Scientist: The target is a DUF4160 domain-containing protein from Pseudomonas, with this sequence: MATLHTEQNWKIKIYPDDHAPPHFHVQTPDGESLIQIEGLVVLGTGAEKKALKAALLWAKAHIADLKRVWDEQNRRD

The starting minibinder is: MNAEEFYEFVYEAALIFGDPDYLERYVRAWERNMEFFRERFGERGAREARELLAFLRRNMDEFRRRLAS

Folding the sequences together gives this model.
Amino acid sequence: MATLHTEQNWKIKIYPDDHAPPHFHVQTPDGESLIQIEGLVVLGTGAEKKALKAALLWAKAHIADLKRVWDEQNRRD
Amino acid sequence: MNAEEFYEFVYEAALIFGDPDYLERYVRAWERNMEFFRERFGERGAREARELLAFLRRNMDEFRRRLAS
């Protein structure tokens, strides 16, 4: 598991997951949402909408980092 | 979330990205990921996802008009 970004009310995390399209999690105190890296498409929503929108803005600016960390987390021997 | 709340969320995301084709990308991504929805959220979750997609498709012309205005 890797945490890529932390704000007061939301975090971006990537976990190893062999059975899903490349994605990351937006974690908030109230819930967690999954977002597909390709196209930044929300796959499941539990996170608060304002936090989720802020996270999407961050993710748009850091797509290369998201792809790199996903590959690192999912290429373990 | 209900269909109207889902539509408004997708609309707000489209504004963030400044991308008039975002809805189509969203629909395509969900269509490709329907097996994932069933695995993570069960048959009920997959059916709900399909119903939300149908709602978006029915409203695609309104969505595009709203973004253009």

All structures and outcomes here are model predictions, plausible but not verified by measurement.

The first round is E12A. In the binder's first helix, E12 packs against target K53 and forms a salt bridge with it. How does alanine compare?

Colleague: It probably matches the starting design, which remains the working design. Alanine only grazes K53, so the salt bridge seems dispensable.

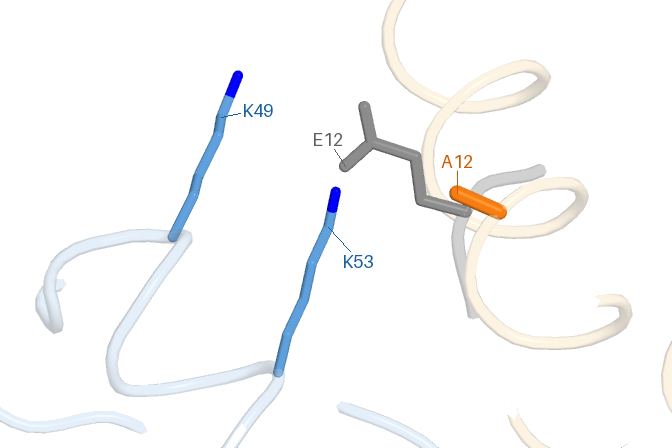
E12A beside target K49 and K53, with the old side chain gray, the new one orange and target residues blue. Here and below, any dashes link polar atoms that lie close in one sampled model; the text counts only contacts that most of the models share.

Scientist: Binder E39, in the second helix, just brushes target H19. Is E39Q affinity-enhancing, affinity-reducing or neutral?

Colleague: Neutral, by prediction, so E39 stays. Glutamine brushes H19 just as lightly, suggesting that charge matters little at this edge.

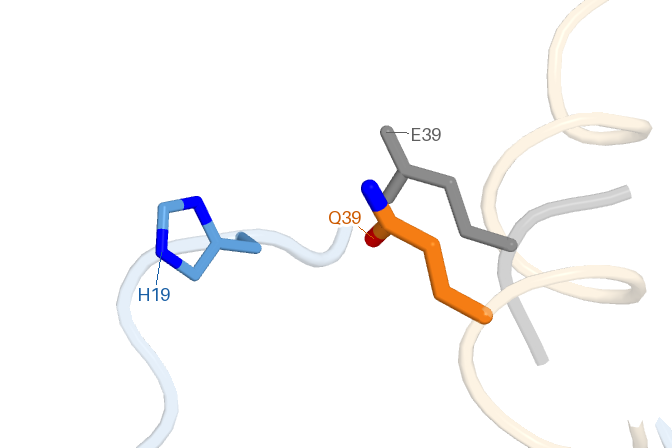
E39Q beside target H19.

Scientist: Next door, binder R40 forms a salt bridge with target D17. Does R40N strengthen or weaken the complex?

Colleague: It is predicted to do neither, and R40 stays. Asparagine has no lasting target contact, while binder F36 trades target A20 for H23. This salt bridge also appears to add little.

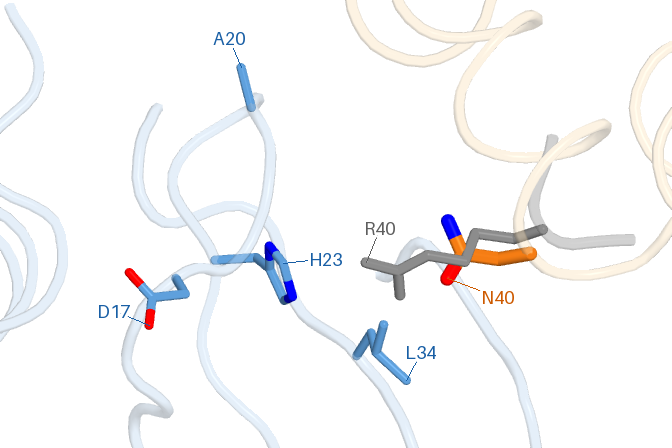
R40N with target D17, A20, H23 and L34.

Scientist: The binder's first residue makes glancing contact with target T45. How does M1T fare against the working design?

Colleague: It probably performs the same and is set aside. Threonine makes no persistent contact, but there is little to lose.

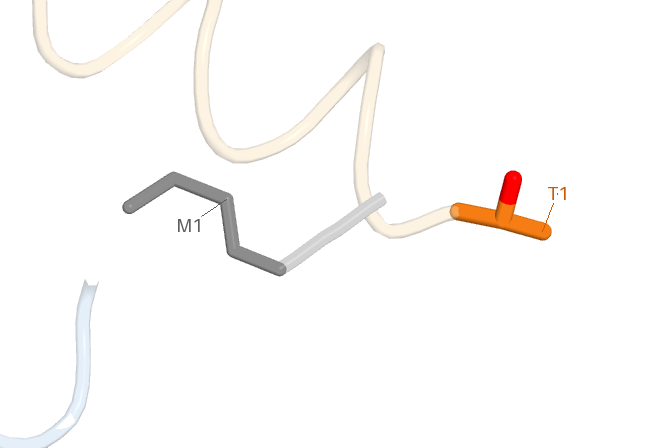
M1T, with the old binder overlaid on the new pose.

Scientist: Binder F17, in the first helix, rests against target L40, L56 and K60, with a backbone hydrogen bond to K60. How would you classify F17L?

Colleague: As affinity-enhancing in the predictions, so it enters the working design. Leucine keeps the packing with L40 and K60. Binder F6 now meets target T45, and binder Y22 settles against target L40 and V41. A smaller hydrophobic side chain may let the surrounding residues seat better.

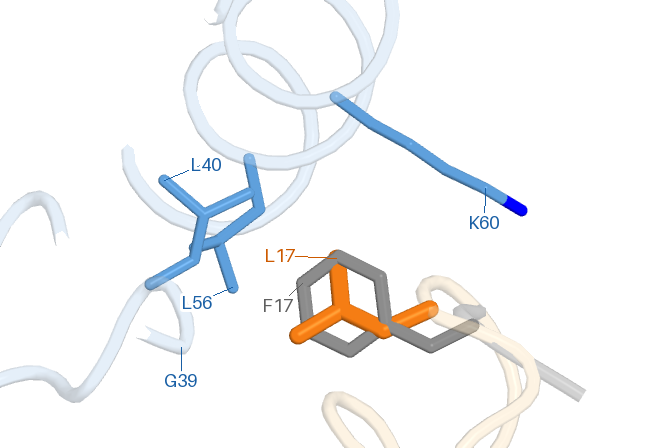
F17L with target G39, L40, L56 and K60.

Scientist: In the second helix, binder F37 leans on target L43. Does F37I make the complex stronger or weaker?

Colleague: Stronger, as modelled, and the change carries forward. Isoleucine has no stable target contact itself, but binder F36 gains packing with target P21 and L43, and binder L17 reaches target L56. Removing the ring may give its neighbor room.

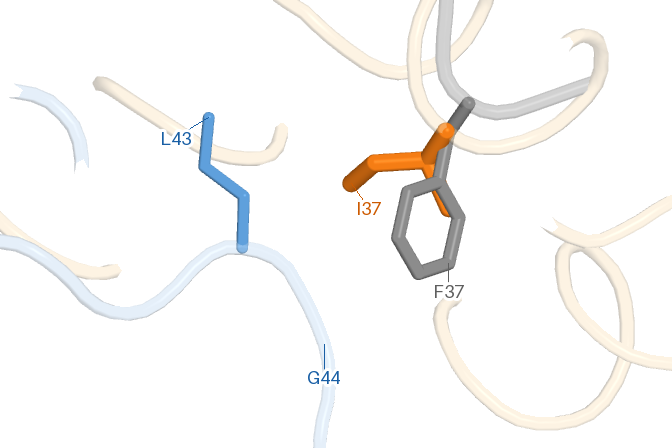
F37I beside target L43 and G44.

Scientist: Binder A29, in the same helix, sits against V41 on a target strand. How does A29I compare with the working design?

Colleague: It probably comes out level, so alanine stays. Isoleucine touches target Q36 as well as V41, and binder R25 reaches target G39, while binder M1 leaves target T45. There seems to be room for bulk, but no reward for it.

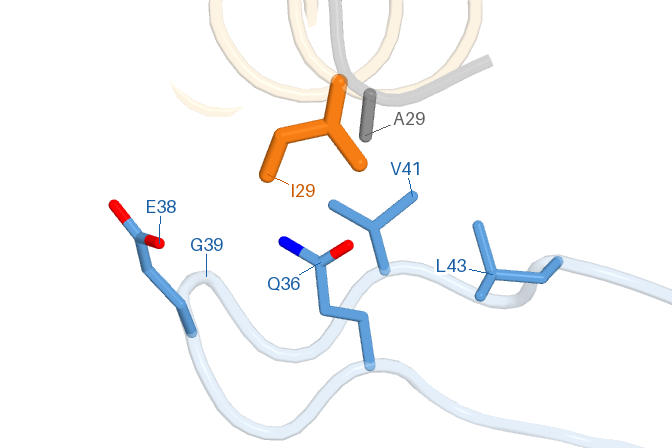
A29I with target Q36, G39 and V41.

Scientist: Binder I16 lies against K53 and L57 on the target helix, with a backbone hydrogen bond to target K60. Does I16W raise affinity, lower it or leave it alone?

Colleague: Predicted affinity is about unchanged, and I16 stays. Tryptophan covers target K49, K53 and L56. Binder E12 gains a salt bridge to K49, but binder F9 and E12 stop packing against K53. The large ring may simply redistribute contact along this helix.

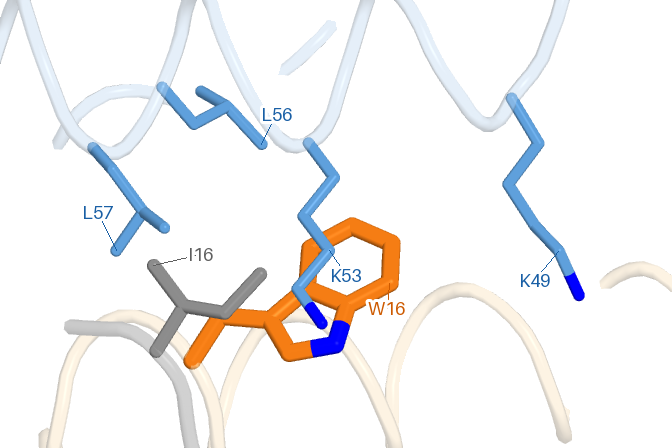
I16W with target K49, K53, L56 and L57.

Scientist: Binder F9, in the first helix, nestles among target V42, K49, L52 and K53. Does F9H strengthen or weaken the complex?

Colleague: It is predicted to weaken it greatly, so F9 stays. Histidine only skims target L52. Binder I16 loses its backbone hydrogen bond to target K60, and binder F41 parts from target L43. A smaller, more polar ring probably cannot fill this hydrophobic patch between strand and helix.

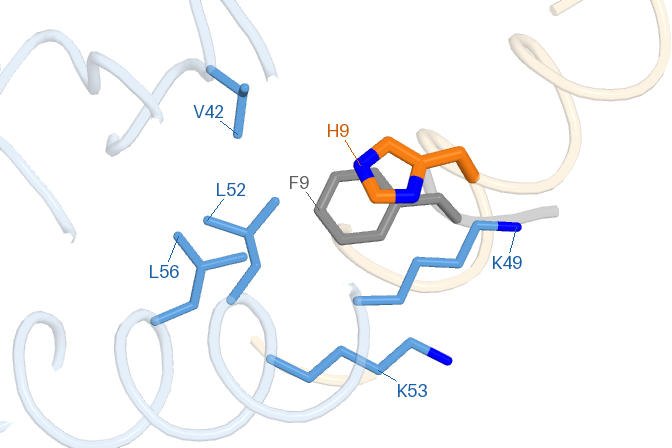
F9H with target V42, K49, L52, K53 and L56.

Scientist: Binder I37 has no regular partner on the target. How does I37Y measure up?

Colleague: It probably underperforms the working design, which keeps isoleucine. Tyrosine reaches target L43, but binder F36 and F41 both lose that residue, and binder F9 loses target K53. Phenylalanine and tyrosine both trail isoleucine here, which suggests that a ring at this position competes with its neighbors.

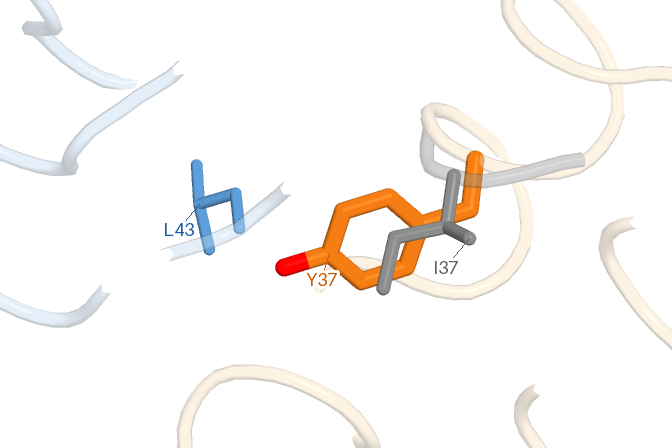
I37Y beside target L43.

Scientist: Early in the second helix, binder Y22 packs against target L40 and V41 and hydrogen-bonds to the L40 backbone. Which way does Y22D move affinity?

Colleague: Sharply downward, by prediction, so Y22 stays. Aspartate makes only faint contact with target G39. Binder L17 also loses target L56, and binder F41 loses target L43. A short, charged side chain likely can neither cover the hydrophobic strand nor replace tyrosine's hydrogen bond.

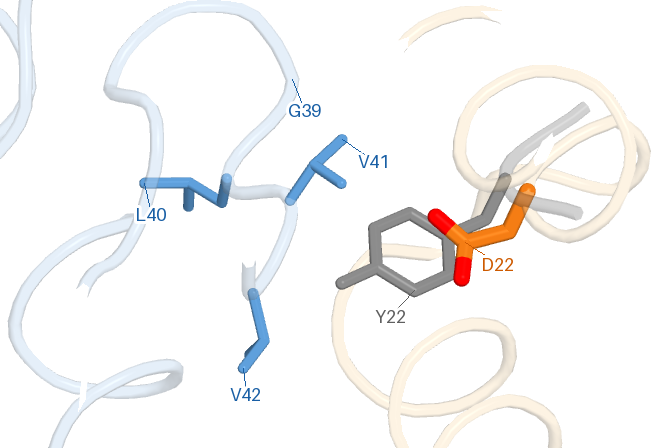
Y22D with target G39, L40, V41 and V42.

Scientist: Binder L17 now touches target L40, L56 and K60, with a backbone hydrogen bond to K60. Does L17Y tighten or loosen the complex?

Colleague: It is expected to loosen it greatly, and leucine stays. Tyrosine retains only L40, while binder Y22 loses its packing there and binder F9 loses target K53. Since leucine also beats phenylalanine, this site seems to prefer a compact side chain, and tyrosine's hydroxyl may be hard to accommodate.

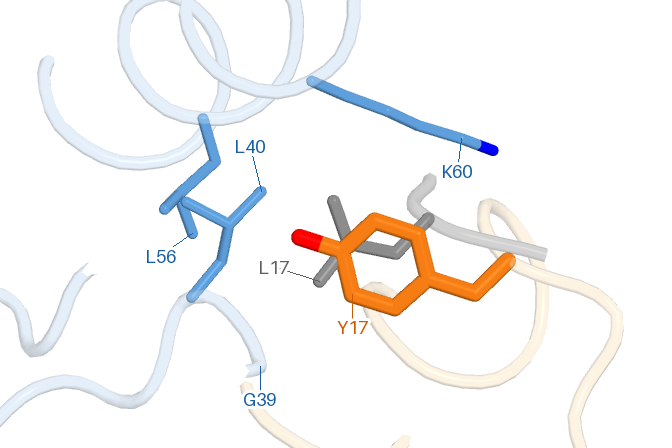
L17Y with target G39, L40, L56 and K60.

Scientist: Binder Y26, in the second helix, lies across target V41 and V42 and hydrogen-bonds to the V42 backbone. How does Y26I compare?

Colleague: It probably outperforms the working design and replaces it. Isoleucine touches only V41. Binder F9 gains target L56, while binder L17 loses L56 and its bond to target K60, and binder F41 loses target L43. The helices may sit more comfortably, but the contacts do not clearly explain the gain.

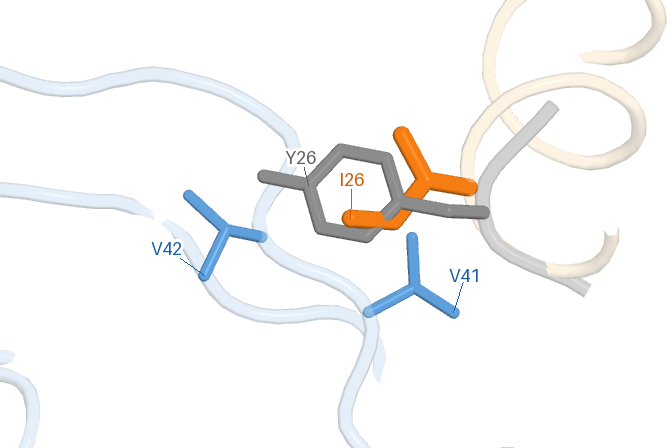
Y26I beside target V41 and V42.

Scientist: The binder's own L52, in its third helix, makes no sustained target contact. How would you classify L52K?

Colleague: As enhancing predicted affinity, so it joins the working design. Lysine just grazes target T45, and binder L17 regains its backbone hydrogen bond to target K60. A charged side chain may suit the interface rim, though so light a contact leaves the cause uncertain.

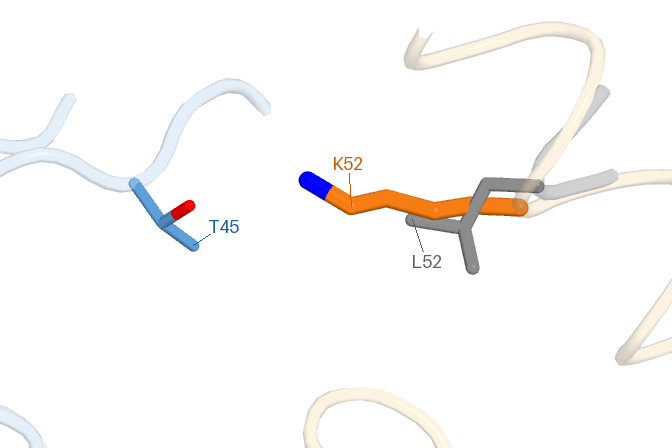
Binder L52K beside target T45.

Scientist: Binder F41, late in the second helix, rests on target L34 and G44. Does F41Y strengthen or weaken the complex?

Colleague: Neither, as computed, so F41 stays. Tyrosine keeps the same partners, while binder L17 picks up target L56 and binder F36 picks up target H23. The ring probably does the same job with or without a hydroxyl.

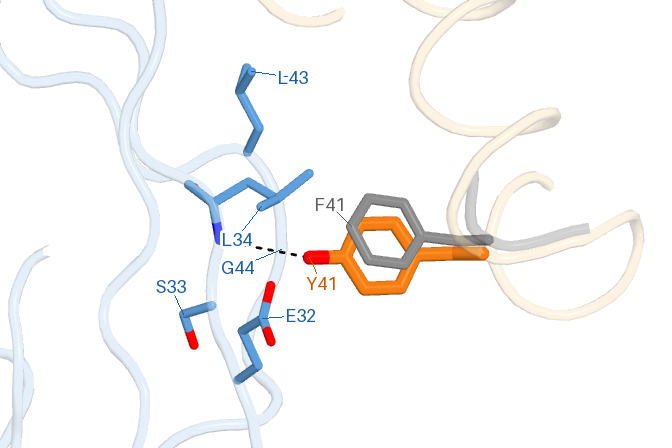
F41Y with target L34, L43 and G44.

Scientist: Binder E12 now forms salt bridges with target K49 and K53 and packs against K53. How does E12Q fare?

Colleague: It probably matches the working design, which keeps E12. Glutamine packs against K53 and hydrogen-bonds to it, while binder F9 loses target L56. As with alanine, the negative charge appears optional.

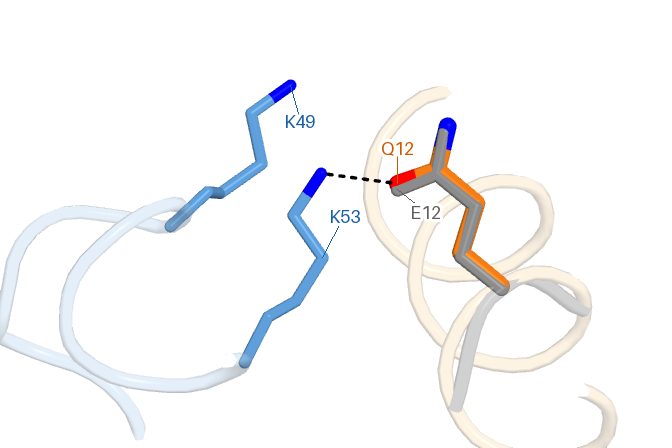
E12Q beside target K49 and K53.

Scientist: Binder G18, in the loop after the first helix, scarcely reaches target K60. Is G18A affinity-enhancing, affinity-reducing or neutral?

Colleague: It is predicted to be neutral, so glycine stays. Alanine has similarly faint contact with K60, and its methyl group seems neither to clash nor to help.

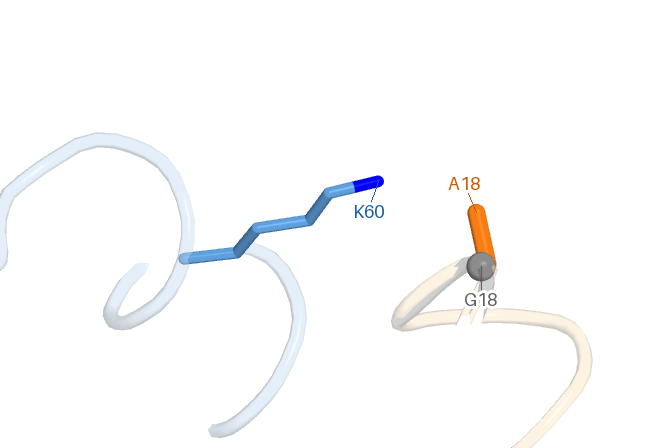
G18A beside target K60.

Scientist: Which design comes out best overall?

Colleague: The one carrying F17L, Y26I, F37I and L52K. It is predicted to be far better than the start, and its interface is modelled with confidence. Its sequence is: MNAEEFYEFVYEAALILGDPDYLERIVRAWERNMEFIRERFGERGAREAREKLAFLRRNMDEFRRRLAS

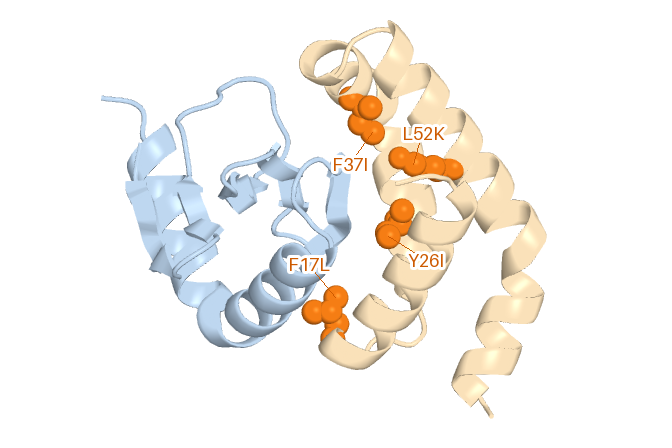
The final complex, with the target pale blue, the binder pale orange and side chains that differ from the start as orange spheres.

Scientist: So what does this target want from a binder?

Colleague: The predictions favor hydrophobic coverage of the target strand from L40 to L43 and the target helix from K49 to K60. The binder's clearest anchors are a nonpolar ring at F9, a compact leucine at 17, and Y22, which combines packing with hydrogen bonds to the target backbone. Binder W30, N33 and F36 extend the modelled interface through a hydrogen bond to the target V42 backbone, a hydrogen bond to target Q36 and packing around target P21, though no round tests them.

At binder positions 26 and 37, isoleucine is favored over the aromatic residues tried, even though it touches less of the target, and at 52 lysine is favored over leucine. The salt bridges from binder E12 and R40 each look optional, and extra bulk at 16 or 29 brings no clear benefit. In the binder, the predictions argue against a polar ring at 9, a short acidic side chain at 22, and aromatic rings at 17 or 37.